The target is a C-type lysozyme inhibitor domain-containing protein from Snodgrassella.

Target sequence: MKKLLLLFLFGFSFQYSFGEEFKCLLENGKTVDLKINQNTVKYAYGKPNDLELVFSMAKSKLEFYRRDADNSMLMRLPYGGVYYEFGGDNKGPFLQIKNKKGRITFKSYCAD

Starting nanobody, numbered sequentially along the chain: QLQLVESGGGLVQAGGSLRLSCTASGSTQYMGWFRQGPGKEREFVAVISWSTGSTYYVDSVKGRFTISRDNAKNTLYLQMNSLKSEDTAVYYCAAGNKYLFLLQYWGKGTRVTVSS

The predicted pose of the binder on its target:
């Protein structure tokens, strides 16, 4: 991938895209950053200089569910005995945590 | 305002194949397929990132369905092989610009019926 940097030096405009990212400042003041590459998913949560939780797993662990209210999907990562879920509705994108019994125990919308 | 037009639905025998198309009136970052079977709620089928080509599928269609794109035609495809009666549904094209999990634009749907 290093040739993309050299091409920028010659003024060419290339769309450099390596994977999917969901990153936002949540209303609780924390940042969530979810990166989905070819084979892995990386989750990072916390303040920019003081991350509280970071984990990685195989991309195949990423699950998708349908959302009834807005016809979008809900993405899920199973980690630490709970589900980290990413979605959006008419108030915007959000992070939520769901326990194994199906109860939402945390939810925060992107502030921006 | 983005417009999505599906085509390619029809009647097909179990075990058969069908290819759905969806043409977008403009650029999007993510496109995908959802379906709603008789008496059922709408469910996710597949989504593709337009820029990277990365694909994601619901487990029930893995190995049978292939989502793909033609960037020059702004057209999304769903190749459906080894069709089963439970694949009978209205298939909707959907698109979004910012997040893989937030598809804001919807087509009117195309009907697929899989018989005996």
């Amino acid at each position: 991938m290093k040739k993309l940097l050299l091409l920028f030096l010659f003024g060419f405009s290339f769309q450099y895209s390596f994977g999917e990212e969901f990153k936002c400042l949540l209303e609780n003041g924390k940042t969530v950053d979810l990166k989905i590459n070819q084979n892995t998913v990386k989750y990072a949560y916390g303040k920019p200089n003081d991350l509280e939780l970071v984990f990685s797993m195989a991309k195949s662990k990423l699950e998708f569910y349908r959302r009834d209210a807005d016809n979008s999907m809900l993405m899920r990562l199973p980690y630490g005995g709970v589900y980290y879920e990413f979605g959006g509705d008419n108030k915007g994108p959000f992070l939520q945590i769901k326990n194994k019994k199906g109860r939402i125990t945390f939810k925060s919308y992107c502030a921006d | 305002q983005l417009q999505l037009v599906e085509s390619g639905g029809g009647l097909v025998q179990a075990g058969g194949s069908l290819r759905l198309s969806c043409t977008a009136s403009g650029s999007t970052q993510y496109m995908g397929w959802f379906r709603q079977g008789p008496g059922k709620e709408r469910e996710f089928v597949a989504v593709i990132s337009w820029s990277t080509g990365s694909t994601y599928y619901v487990d029930s269609v893995k190995g049978r369905f292939t989502i793909s794109r033609d960037n020059a035609k702004n057209t999304l495809y769903l190749q459906m092989n080894s069709l089963k009666s439970e694949d009978t549904a209205v298939y909707y094209c959907a698109a979004g610009n910012k997040y893989l999990f937030l598809l804001q634009y919807w087509g009117k749907g195309t009907r697929v019926t899989v018989s005996s």

All structures and changes in binding described here come from computation, not experiment.

## Mutant 1: T55I and Y99V

The replacements T55I and Y99V alter the binder's Thr55, which grazes target Lys59, and Tyr99, which rests on target Phe22 and Pro93. The pair is expected to reduce affinity, so the starting nanobody remains the working design. No reliable pose emerges, but valine may be too short to cover the surface under the tyrosine ring.

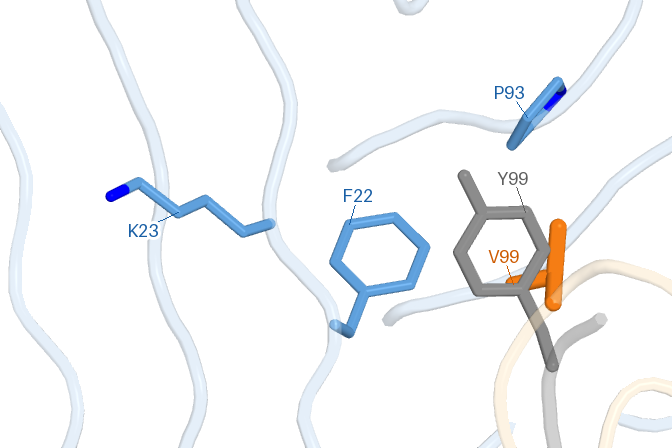
Y99V, with the old side chain in gray, the new one in orange, and target Phe22, Lys23 and Pro93 in blue. In every panel, a dashed line is a polar contact in that particular model; the discussion ignores those that don't recur across predictions.

## Mutant 2: T52S and S54G

T52S trims a threonine that touches target Ser17 and Gly19 and hydrogen-bonds to Glu20, while S54G removes a side chain that brushes target Glu20 and Lys59. The modelled interaction is essentially unchanged, and neither replacement is kept. Ser52 loses the packing but retains the hydrogen bond, which may suffice. Gly54 makes no lasting contact, though there was little to lose.

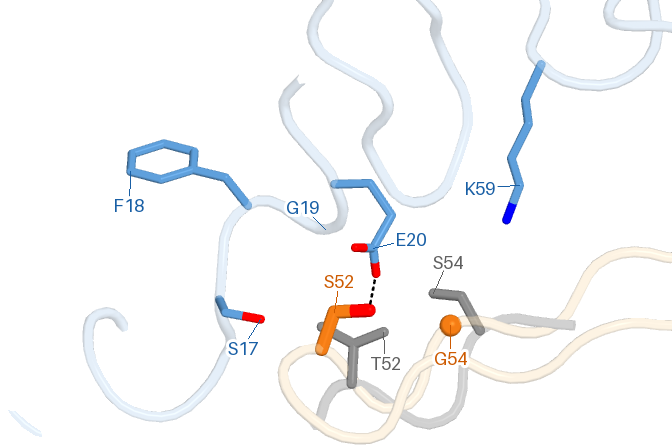
T52S and S54G beside target Ser17, Gly19, Glu20 and Lys59.

## Mutant 3: S49R and T52K

Binder Ser49 and Thr52 both hydrogen-bond to target Glu20, and S49R and T52K make both positively charged. This is expected to reduce affinity sharply, and the mutant is dropped. Its placement on the target is uncertain. The charges complement glutamate, but two long side chains probably crowd a site that accommodates small ones.

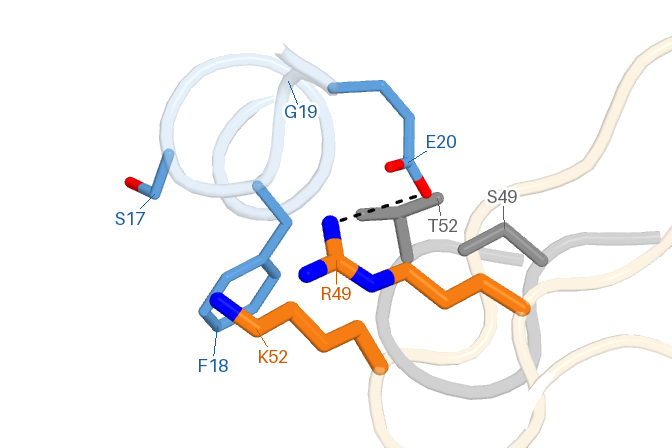
S49R and T52K near the target stretch from Ser17 to Glu20.

## Mutant 4: K98R, F101W and L102F

K98R, F101W and L102F enlarge three residues in the binder's third binding loop. Lys98 has no stable partner, Phe101 lies against target Phe22, Met73, Met75, Phe86 and Gly87, and Leu102 touches target Gly88. The modelled interaction gets stronger, and this becomes the working design.

Arg98 forms a salt bridge with target Asp112 and a hydrogen bond to its backbone. Trp101 keeps the old contacts and adds target Leu34, while Phe102 extends to target Gly92 and Pro93. Elsewhere, binder Tyr99 gains a hydrogen bond to the target backbone, while Arg42 and Thr52 each lose a bond. Charge pairing and fuller hydrophobic packing could both contribute.

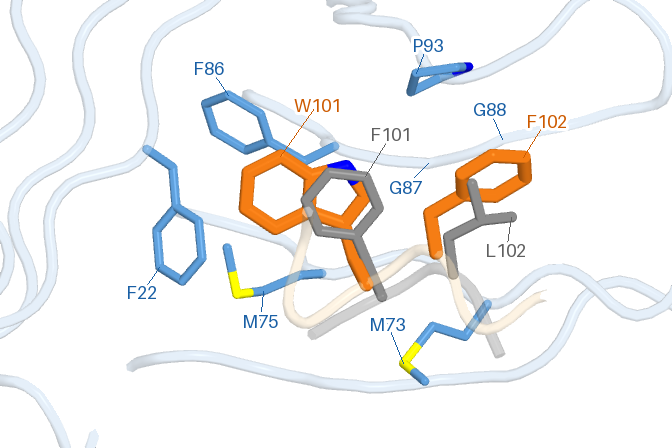
F101W and L102F among target Phe22, Met73, Met75, Phe86, Gly88 and Pro93.

## Mutant 5: W101F and F102L

W101F and F102L restore the original residues where Trp101 reaches target Leu34 and Phe102 covers target Gly88, Gly92 and Pro93. The modelled interaction weakens, so the larger residues stay. Phe101 now misses target Leu34 and Met73, and Leu102 meets only Gly88. Since Arg98 is present in both designs, the larger pair appears to matter in its own right, probably by burying more surface.

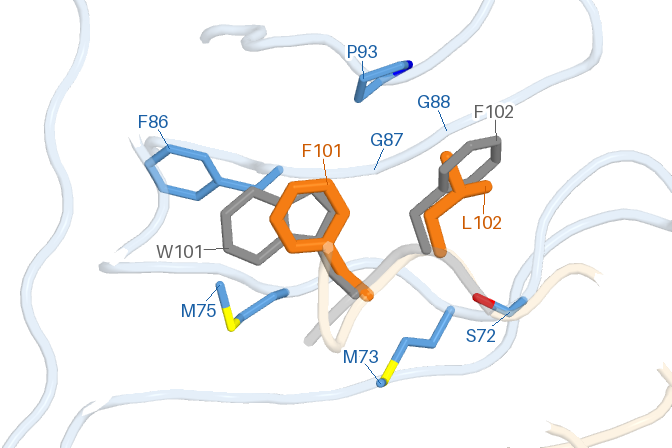
W101F and F102L with target Met73, Met75, Phe86, Gly88 and Pro93.

## Mutant 6: Q29N, T52S and F102L

Q29N shortens a residue with no regular target contact, T52S trims one resting on target Glu20, and F102L removes the ring over target Gly88, Gly92 and Pro93. Together they are expected to reduce affinity and are not adopted.

Asn29 remains unengaged and Ser52 hydrogen-bonds to Glu20. Leu102 loses Gly92, and binder Arg98 and Tyr99 lose their bonds to the target backbone. F102L is the likeliest cause, given that serine at 52 was tolerated earlier, but it is not tested alone.

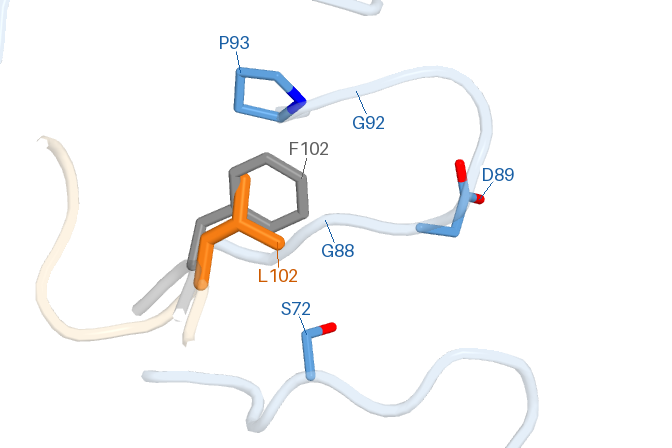
F102L next to target Gly88, Asp89, Gly92 and Pro93.

## Mutant 7: R98Y, L100D and F102Y

R98Y replaces the partner of target Asp112, L100D puts an acid where leucine touches target Phe22, and F102Y adds a hydroxyl to the ring over target Gly88, Gly92 and Pro93. The modelled interaction gets much weaker, and the working design stands. Without a dependable pose, the explanation is tentative: the mutant gives up a salt bridge and may force a charge against a hydrophobic surface.

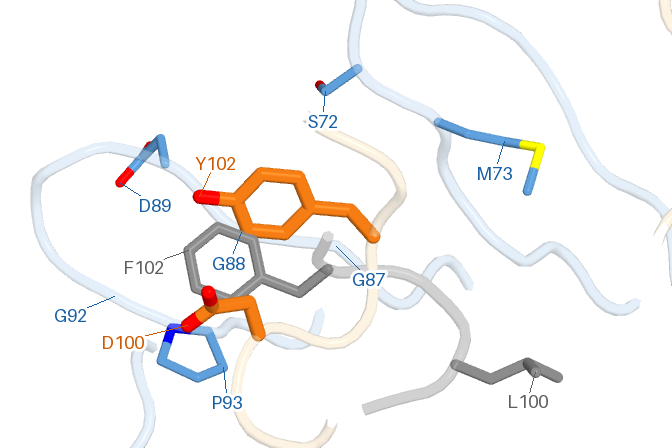
L100D and F102Y with target Met73, Gly88, Asp89 and Pro93.

## Mutant 8: T52V

In the working design, Thr52 leans on target Glu20 without a hydrogen bond. T52V exchanges its hydroxyl for a methyl group. Affinity is expected to stay about the same, and threonine is retained. Val52 touches target Phe18 and Glu20, suggesting that a similar shape is enough in this setting.

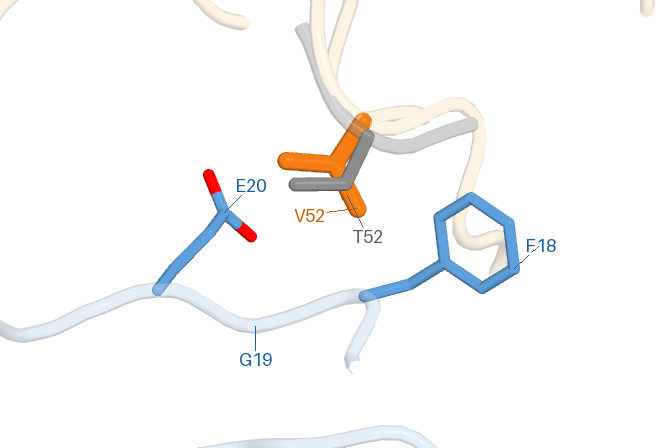
T52V beside target Phe18, Gly19 and Glu20.

## Mutant 9: S51E and R98I

S51E changes a serine at the edge of target Glu20, and R98I changes the arginine paired with target Asp112. A large reduction in affinity is expected, so both are discarded. The new contacts cannot be assigned with confidence. Isoleucine cannot form the salt bridge, however, and Glu51 may be repelled by Glu20.

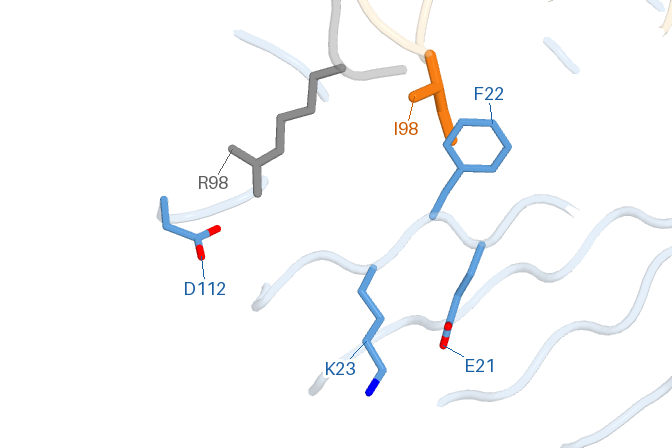
R98I overlaid on the earlier design's pose, with target Glu21, Phe22, Lys23 and Asp112.

## Mutant 10: S54I and L100F

Binder Ser54 only skims target Phe18 and Lys59, and Leu100 touches target Phe22. S54I and L100F add hydrophobic bulk at both sites. They are expected to enhance affinity, and both enter the working design.

Ile54 settles against target Glu20 and Asn37, while Phe100 spans target Phe22, Phe64, Met73 and Met75. Aromatic rings and flexible methionines make good neighbors for phenylalanine, although either replacement could supply the gain. Binder Thr52 also regains its hydrogen bond to Glu20, and a backbone hydrogen bond links binder Thr55 to Lys59.

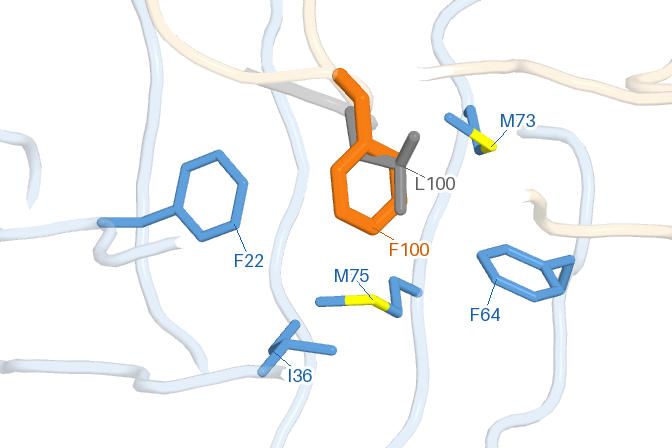
L100F among target Phe22, Ile36, Phe64, Met73 and Met75.

## Mutant 11: Y30I and Y56F

Y30I replaces a tyrosine that hydrogen-bonds to target Glu20 and lies against it and Phe22. Y56F takes the hydroxyl from a ring contacting target Ile36, Lys59, Leu62 and Phe64. The modelled interaction gets weaker, and both tyrosines stay. Phe56 keeps the same neighbors, whereas Ile30 loses Glu20 and scarcely reaches Phe22, so position 30 is the more likely source of the loss.

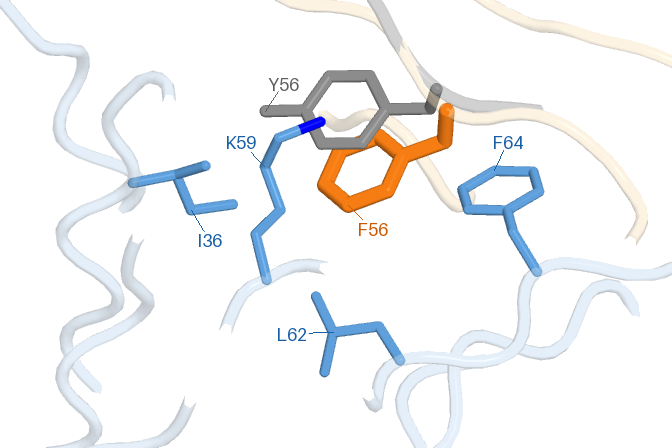
Y56F against target Ile36, Lys59, Leu62 and Phe64.

## Mutant 12: S49N and F100L

S49N enlarges a hydrogen-bond partner of target Glu20, and F100L removes the ring among target Phe22, Phe64, Met73 and Met75. The mutant is expected to reduce affinity and is set aside. Asn49 still bonds to Glu20, but Leu100 loses Met73, and binder Phe102 slips off target Gly92 and Pro93. Looser packing of this binder loop is a plausible cause, though asparagine may also contribute.

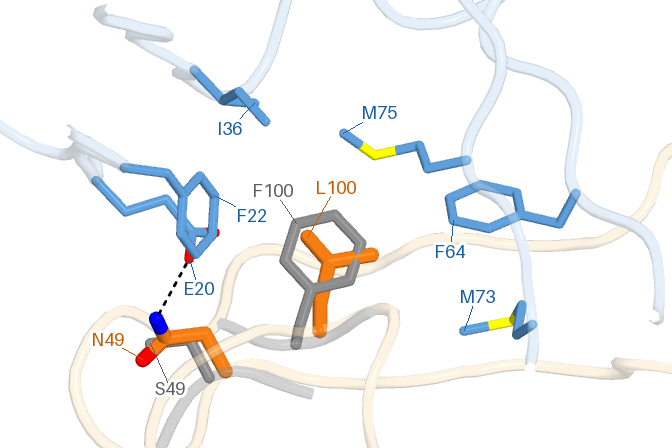
S49N and F100L with target Glu20, Phe22, Phe64, Met73 and Met75.

## Mutant 13: S49T and S51R

S49T adds a methyl group to the serine bonded to target Glu20, while S51R places arginine at a position with no persistent contact. The modelled interaction becomes far weaker, and both serines are retained. Thr49 touches Glu20 without bonding to it, binder Tyr30 loses its own bond to Glu20, and Arg51 merely brushes target Gly19 and Glu20. The added bulk seems to disturb the hydrogen bonds without providing a salt bridge in return.

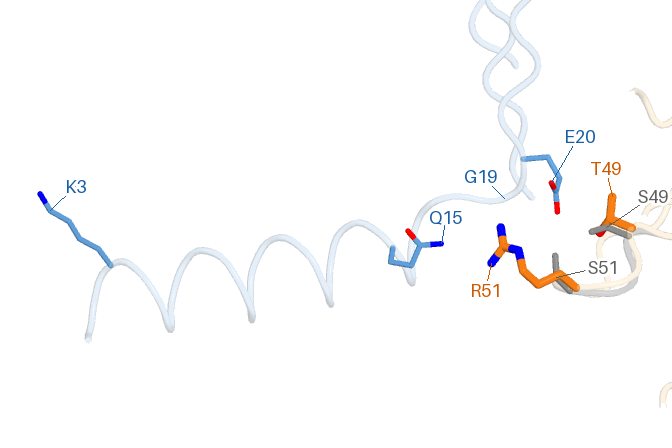
S49T and S51R near target Lys3, Gln15, Gly19 and Glu20.

## Mutant 14: I54E, R98W and Y99A

I54E, R98W and Y99A alter the isoleucine on target Glu20 and Asn37, the arginine paired with target Asp112, and the tyrosine on target Phe22 and Pro93. The combination is expected to reduce affinity greatly and is not carried forward.

Glu54 forms a salt bridge with target Lys59, but Trp98 trades the Asp112 bridge for contact with Pro93, and Ala99 touches only Phe22. Binder Tyr30 and Phe100 also lose Phe22. The new charge pair apparently cannot offset these losses.

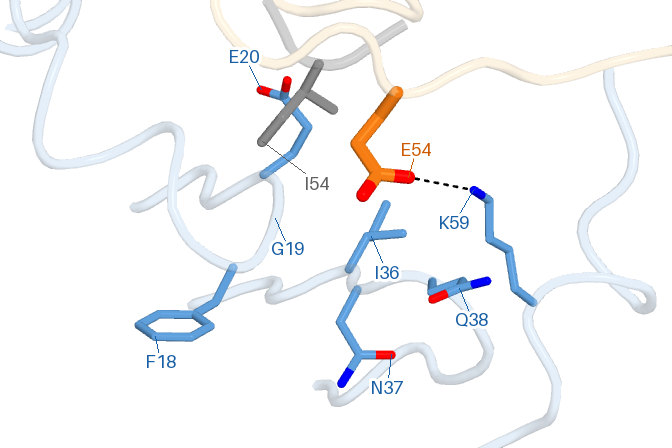
I54E with target Glu20, Asn37, Gln38 and Lys59.

## Mutant 15: T52A

Binder Thr52 now contacts target Phe18 and hydrogen-bonds to Glu20. T52A cuts its side chain to a methyl group. The modelled interaction weakens markedly, so threonine stays.

Ala52 still touches both residues but cannot make the hydrogen bond. That alone does not explain so large a loss, because valine was tolerated in an earlier working design lacking the bond. The position may need either a hydroxyl, as in serine, or a branched shape, as in valine, and alanine has neither.

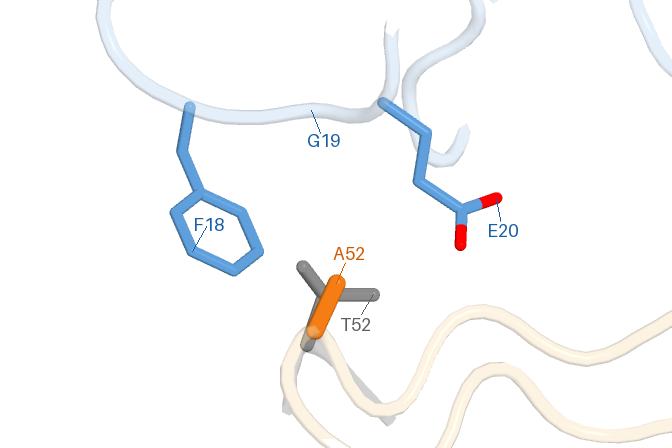
T52A next to target Phe18, Gly19 and Glu20.

## Mutant 16: Y99F

Y99F removes the hydroxyl from the binder ring lying on target Phe22 and Pro93. This replacement is expected to enhance affinity and joins the working design. Phe99 keeps both contacts and adds target Cys110, while binder Arg98 gains a hydrogen bond to the backbone of target Lys23. The less polar ring probably sits more snugly on this hydrophobic patch.

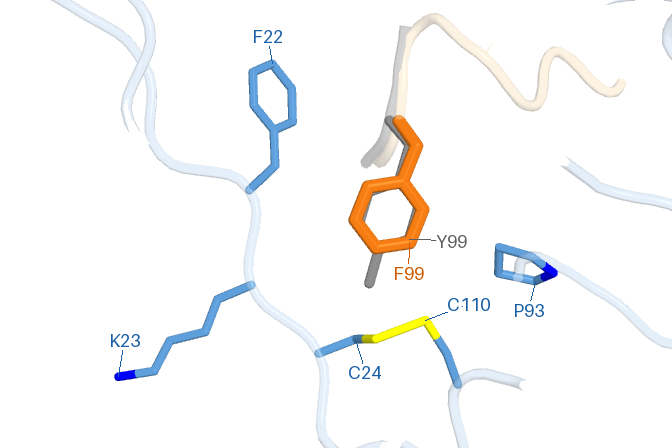
Y99F among target Phe22, Lys23, Cys24, Pro93 and Cys110.

## What the target wants from a binder

The best design overall carries S54I, K98R, Y99F, L100F, F101W and L102F. Its interface is predicted with confidence, and its modelled interaction is far stronger than that of the starting nanobody.

Final sequence: QLQLVESGGGLVQAGGSLRLSCTASGSTQYMGWFRQGPGKEREFVAVISWSTGITYYVDSVKGRFTISRDNAKNTLYLQMNSLKSEDTAVYYCAAGNRFFWFLQYWGKGTRVTVSS

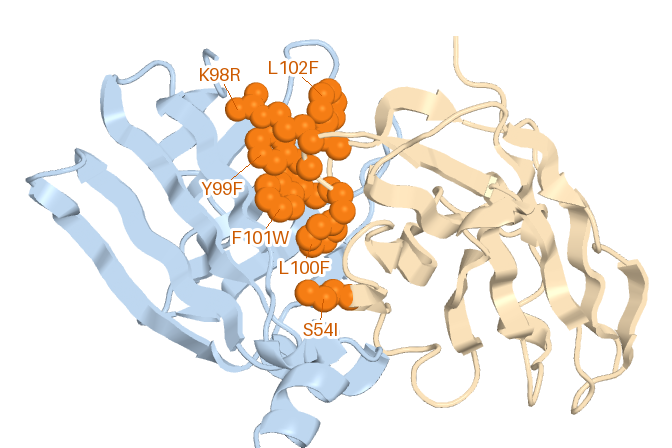
The whole final complex, with the target in pale blue, the binder in pale orange, and side chains that differ from the start as orange spheres.

The predictions favor an aromatic run at binder positions 99 to 102, with tryptophan at 101 and phenylalanine at the others, covering the target's hydrophobic surface around Phe22, Phe64, Met73, Met75, Phe86 and Pro93. Beside it, they favor arginine at 98 to pair with target Asp112.

Around target Glu20, the preferred binder residues are neutral hydrogen-bond donors: Tyr30, a small Ser49, and Thr52, where serine and valine were also tolerated in earlier designs. Binder Tyr56 supplies a ring against target Ile36, Leu62 and Phe64, and Ile54 adds packing, although its benefit is seen only together with Phe100.

The predictions argue against long charged side chains at binder positions 49, 51 and 52, alanine at 52, an acid at 100, smaller side chains in place of the aromatic rings, and the loss of Arg98. Apart from alanine at 52, these cautions come from mutants with several replacements, so each one's share remains an inference.